The starting design is a 73-residue minibinder that lays a strand alongside a strand of its target, an Lrp/AsnC ligand binding domain-containing protein from Paracoccaceae.

Target: MRCVFVQFRCDPGRTYEVADAIYDREVVSELYSTSGEYDLIAKIYIPPEADVGHWLNEKLFDIPGISRTLTTMTFKAF

Starting design: SPEEENERLIARLLAPVAEFLRSLGFSPDEIEEIVGRVLSAIRASDEDEVIITVLVRMGNNEYRLIPELKRKR

Predicted starting complex, target first:
Amino acid sequence: MRCVFVQFRCDPGRTYEVADAIYDREVVSELYSTSGEYDLIAKIYIPPEADVGHWLNEKLFDIPGISRTLTTMTFKAF
Amino acid sequence: SPEEENERLIARLLAPVAEFLRSLGFSPDEIEEIVGRVLSAIRASDEDEVIITVLVRMGNNEYRLIPELKRKR
Repeated sequence: MRCVFVQFRCDPGRTYEVADAIYDREVVSELYSTSGEYDLIAKIYIPPEADVGHWLNEKLFDIPGISRTLTTMTFKAF
Repeated sequence: SPEEENERLIARLLAPVAEFLRSLGFSPDEIEEIVGRVLSAIRASDEDEVIITVLVRMGNNEYRLIPELKRKR
């Protein structure tokens, strides 16, 4: 149970389409629209044994309309 | 001893970097080399505070480690 935050930059005019596709994958805990360099931010729980890059590629990054992503990974400090 | 405590603190700072790289599919040899370079930079610094930001870019997908790692004397 590893928590990561993924920000998505979407192709122009496709943010709602991408958001619907992300939501339909049923892997996100929370999904919000944002302003700035990215259009969406998702809170995601990933199995602790999974390769994070591979898991995200398989579950989310194949969605058409995503141009760039930024995954913020945390370590257990507390 | 203060020196032994400092080395344990440095190891605690770099363990998250190793785990981060492992979770992205880096090999043990690659991780050792990267962590070793970071460690050498920390040891060479005269600064009272060192802040480490880790970002990996794989094509259009970037991965960063939060929070930033700090060594403070």

The binder's second strand pairs with the backbone of target Thr69, Thr71 and Met73, while its first helix covers target Met73 and Phe75. All structures here are predicted, and each replacement's effect is inferred from a computed score of the interface, not measured. Every trial alters the working design, the best binder so far.

## Trial 1: Leu69

Leu69, on the binder's second strand, has no steady contact with the target. What comes of changing leucine 69 to tryptophan?

The score hardly moves, and leucine stays. Tryptophan finds no lasting partner either, and binder Ile66 loses its contacts with target Thr72 and Met73.

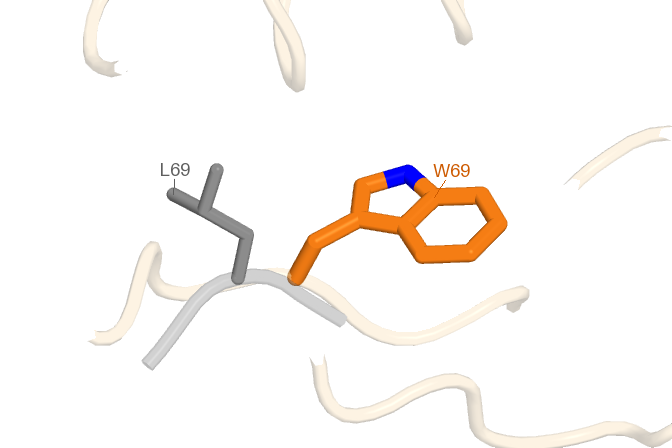
Leucine 69 (gray, overlaid on the new pose) to tryptophan (orange), with target residues, blue in other close-ups, too distant to draw. Only one of the repeated predictions is pictured each time, with dashes for its possible hydrogen bonds; only those that persist from model to model count as bonds in the text.

## Trial 2: Phe20

In the binder's first helix, Phe20 rests against target Met73. How does phenylalanine 20 to tyrosine fare?

The calculation disfavors it, and no reliable pose emerges. The added hydroxyl may be costly to bury against a nonpolar methionine.

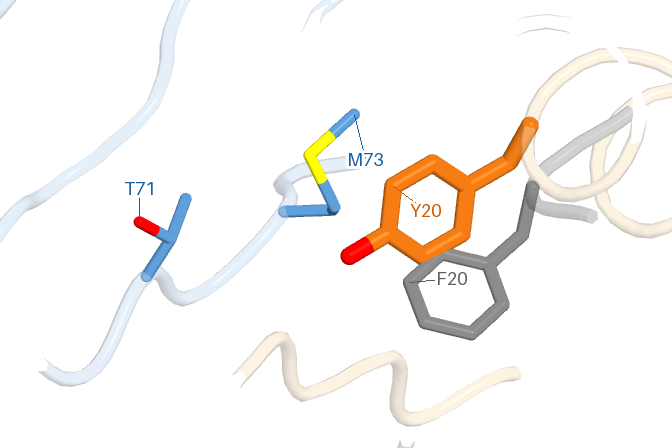
Phenylalanine 20 to tyrosine, with target Thr71 and Met73.

## Trial 3: Phe26

Binder Phe26 lies in a loop without a stable target contact. Does phenylalanine 26 to leucine matter?

Computed binding goes up, and leucine joins the working design. It makes no steady contact itself; elsewhere, binder Leu65 gains packing against target Met73, while binder Ile66 lets go of target Thr72 and Met73. These shifts do not clearly explain the gain.

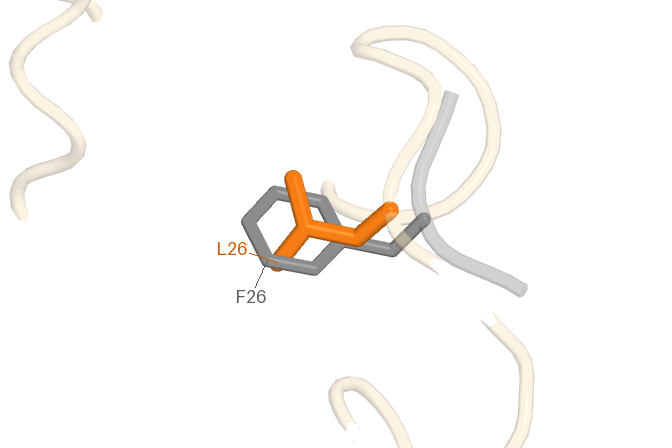
Phenylalanine 26 to leucine, with no target residue near enough to draw.

## Trial 4: Asn60

Asn60, in a binder loop, hydrogen-bonds to target Thr69, backbone to backbone. What does asparagine 60 to glutamate do?

Predicted binding is about the same, so asparagine remains. The bond persists, presumably because it needs no particular side chain.

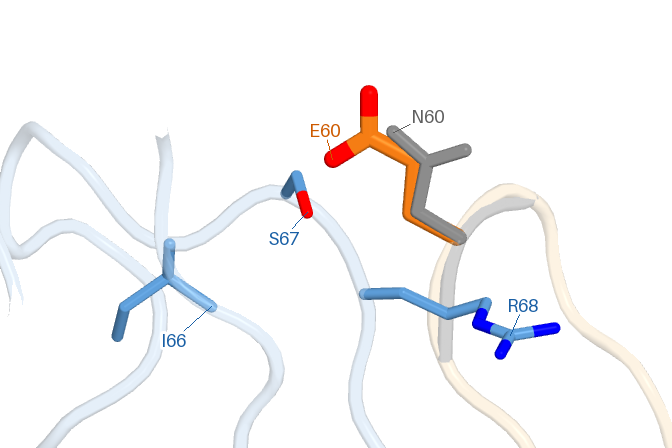
Asparagine 60 to glutamate, beside target Ile66, Ser67 and Arg68.

## Trial 5: Pro16

Pro16 of the binder's first helix touches target Phe75. What happens on changing proline 16 to tyrosine?

The calculation has no clear preference, and proline stays. Tyrosine meets the same phenylalanine, its larger ring apparently adding little.

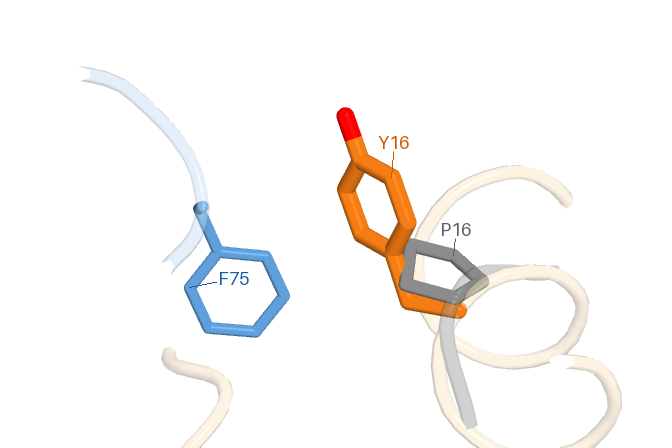
Proline 16 to tyrosine, with target Phe75.

## Trial 6: Ser23

Further along that helix, Ser23 lies against target Val52, their backbones hydrogen-bonded. What should we expect from serine 23 to tyrosine?

This variant is far inferior by the score and cannot be placed on the target with confidence. A backbone approach this close probably leaves too little room for a bulky ring.

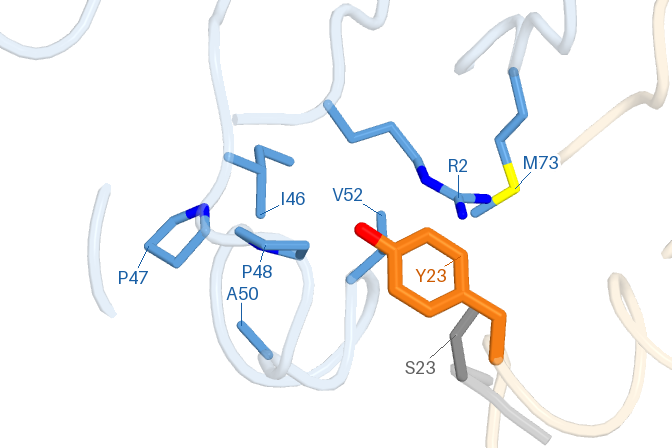
Serine 23 to tyrosine, among target residues including Arg2, Val52 and Met73.

## Trial 7: Pro67

Pro67, on the binder's second strand, leans on target Phe75. Does proline 67 to methionine make a difference?

Computed binding holds roughly level, and the replacement is set aside. Methionine has no steady partner and binder Leu65 loses target Phe75, though binder Asn60 now touches target Arg68.

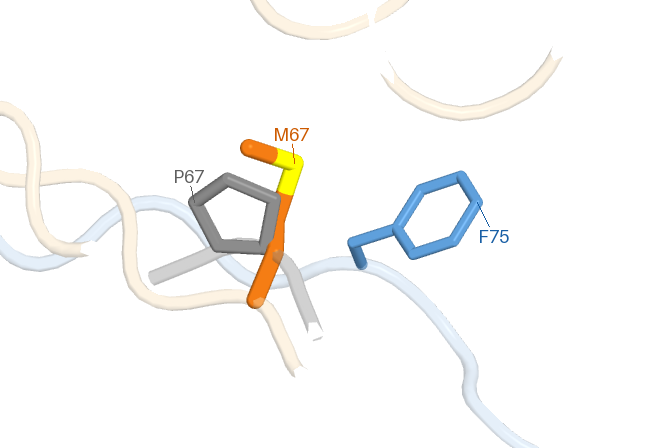
Proline 67 to methionine, with target Phe75.

## Trial 8: Glu62

Glu62, on the same strand, pairs with the backbone of target Thr69 and Thr71 and contacts target Leu70. What follows from shortening glutamate 62 to aspartate?

The result is expected to be a stronger binder and becomes the working design. Aspartate keeps those contacts and adds a salt bridge to target Arg68. The shorter side chain likely positions the same negative charge better.

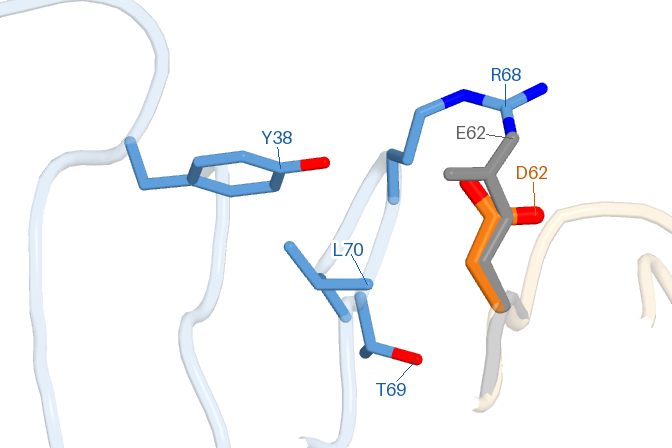
Glutamate 62 to aspartate, with target Tyr38, Arg68, Thr69 and Leu70.

## Trial 9: Arg64

Binder Arg64 continues the strand pairing at target Thr71 and Met73, lies across target Leu70 and Thr72, and hydrogen-bonds to Thr72. Where does arginine 64 to phenylalanine lead?

Computed binding goes down sharply. Packing and backbone pairing survive, but the hydrogen bond to Thr72 disappears. This suggests that arginine's polar end supplies something a nonpolar ring cannot.

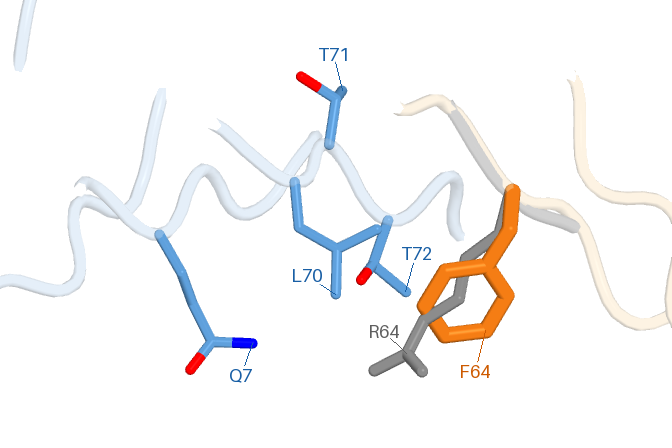
Arginine 64 to phenylalanine, with target Gln7, Leu70, Thr71 and Thr72.

## Trial 10: Glu19

From the binder's first helix, Glu19 forms a salt bridge with target Arg2. What if the charge is reversed, glutamate 19 to arginine?

A weaker binder is expected, so glutamate is retained. The new arginine has no lasting target contact, plausibly because attraction to Arg2 has turned into repulsion.

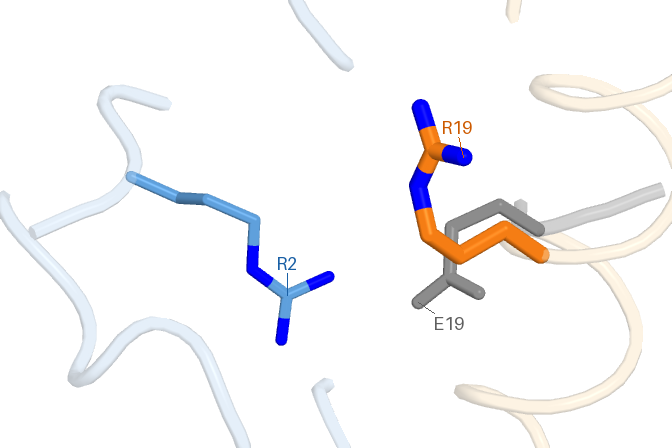
Glutamate 19 to arginine, with target Arg2.

## Trial 11: Pro67

Binder Pro67 still sits against target Phe75. How does the calculation treat proline 67 to valine?

It favors valine, which is carried forward. Valine only grazes Phe75, but the helix contacts change: binder Leu13 reaches target Lys76 and Ala77, and binder Val17 reaches Phe75. Meanwhile binder Glu19 loses its salt bridge, and binder Ser23 parts from target Val52.

Valine suits strands and restores the backbone NH that proline lacks, which may let the binder settle differently. Methionine restores that NH too, without benefit, so valine's branched shape probably matters.

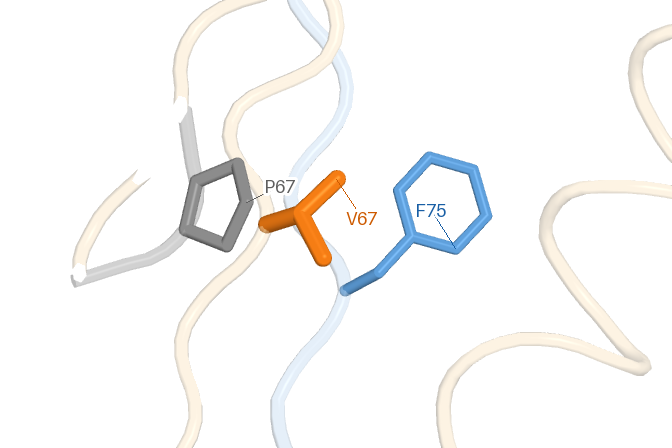
Proline 67 to valine, with target Phe75.

## Trial 12: Asn61

Early in the binder's second strand, Asn61 touches target Phe61 and hydrogen-bonds to target Thr69. What is the effect of asparagine 61 to serine?

The two score about alike, leaving the working design as it is. Serine keeps the Phe61 contact but drops the hydrogen bond, and binder Ser23 loses one to the backbone of target Gly53. Neither bond seems decisive.

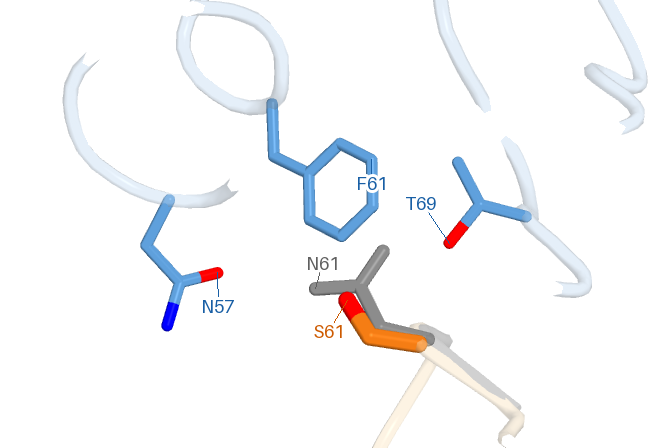
Asparagine 61 to serine, with target Asn57, Phe61 and Thr69.

## Trial 13: Asn61

With binder Asn61 still engaging target Phe61 and Thr69, what about asparagine 61 to histidine?

Predicted binding is essentially unchanged, and asparagine stays. Histidine reproduces both the packing and the hydrogen bond, apparently doing the same job.

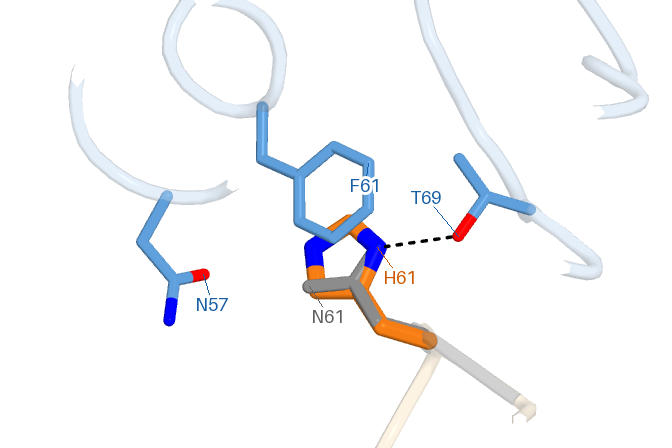
Asparagine 61 to histidine, with target Asn57, Phe61 and Thr69.

## Trial 14: Asn60

Back in the binder loop, Asn60 holds its backbone bond to target Thr69. Does asparagine 60 to aspartate shift the score?

Not appreciably, so it is not adopted. The bond remains, and no salt bridge appears despite the nearby target Arg68.

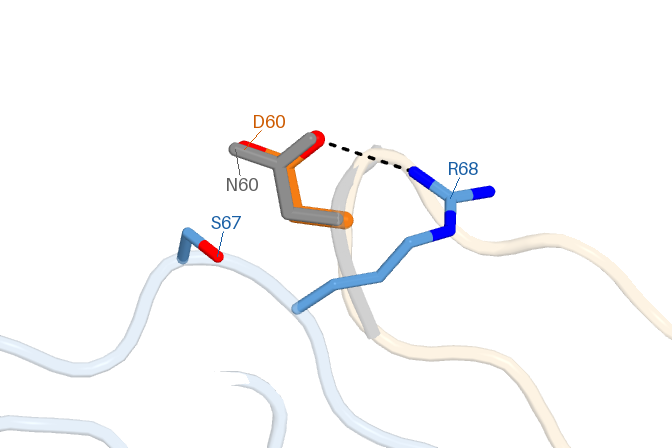
Asparagine 60 to aspartate, beside target Ser67 and Arg68.

## Trial 15: Asn60

Starting from that same bond to target Thr69, what does a positive charge bring, with asparagine 60 to lysine?

The calculation is again nearly indifferent, and asparagine is kept. Lysine preserves the bond, touches target Ser67 and hydrogen-bonds to the backbone of target Ile66. Added contacts need not improve predicted binding.

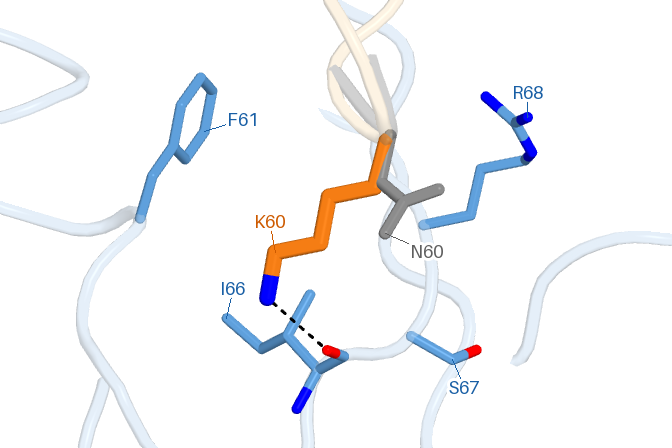
Asparagine 60 to lysine, with target Phe61, Ile66, Ser67 and Arg68.

## Trial 16: Tyr63

Tyr63, within the binder's paired strand, presses against target Thr71. How does tyrosine 63 to glutamine turn out?

It is strongly disfavored by the calculation. Glutamine only brushes target Leu70 and Thr71, and binder Ser23 loses its bond to target Gly53. That bond also vanishes in trial 12 at no clear cost, so the missing ring is the likelier cause.

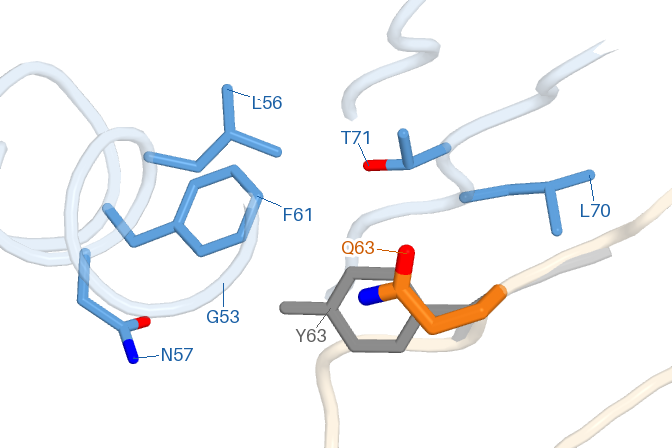
Tyrosine 63 to glutamine, among target residues including Gly53, Leu70 and Thr71.

## What the target wants

The best design carries phenylalanine 26 to leucine, glutamate 62 to aspartate and proline 67 to valine. It is far superior to the start by the score, with a confidently predicted interface.

Final design: SPEEENERLIARLLAPVAEFLRSLGLSPDEIEEIVGRVLSAIRASDEDEVIITVLVRMGNNDYRLIVELKRKR

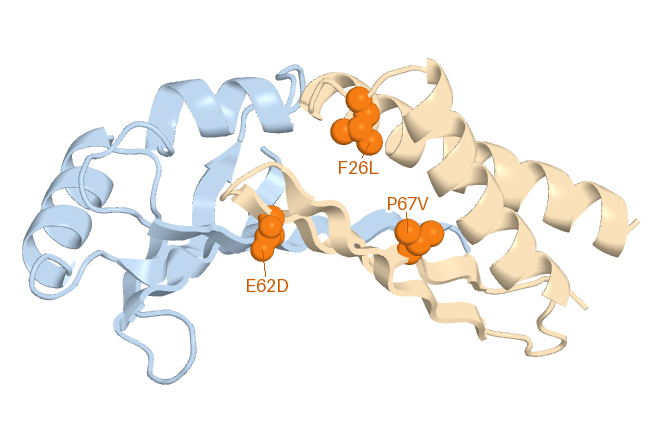
The final complex, with the target pale blue, the binder pale orange and the replaced side chains as orange spheres.

The predictions favor a long binder strand paired with the target backbone from Thr69 to Ala77. Along it, they prefer a short acid at binder position 62 facing target Arg68, an aromatic ring at 63, hydrogen-bonding arginine at 64 and strand-friendly valine at 67. Binder positions 60 and 61 tolerate every polar replacement tried, and leucine is favored at 26 for unclear reasons.

Beside the strand, the modelled binder helix offers nonpolar Leu13, Val17 and Phe20 to the surface around target Met73 and Phe75. The calculations argue against adding a hydroxyl at binder position 20 or, while it pairs with target Arg2, reversing the charge at 19. They weigh most heavily against a bulky ring at binder position 23, giving up the ring at 63, and a nonpolar ring at 64.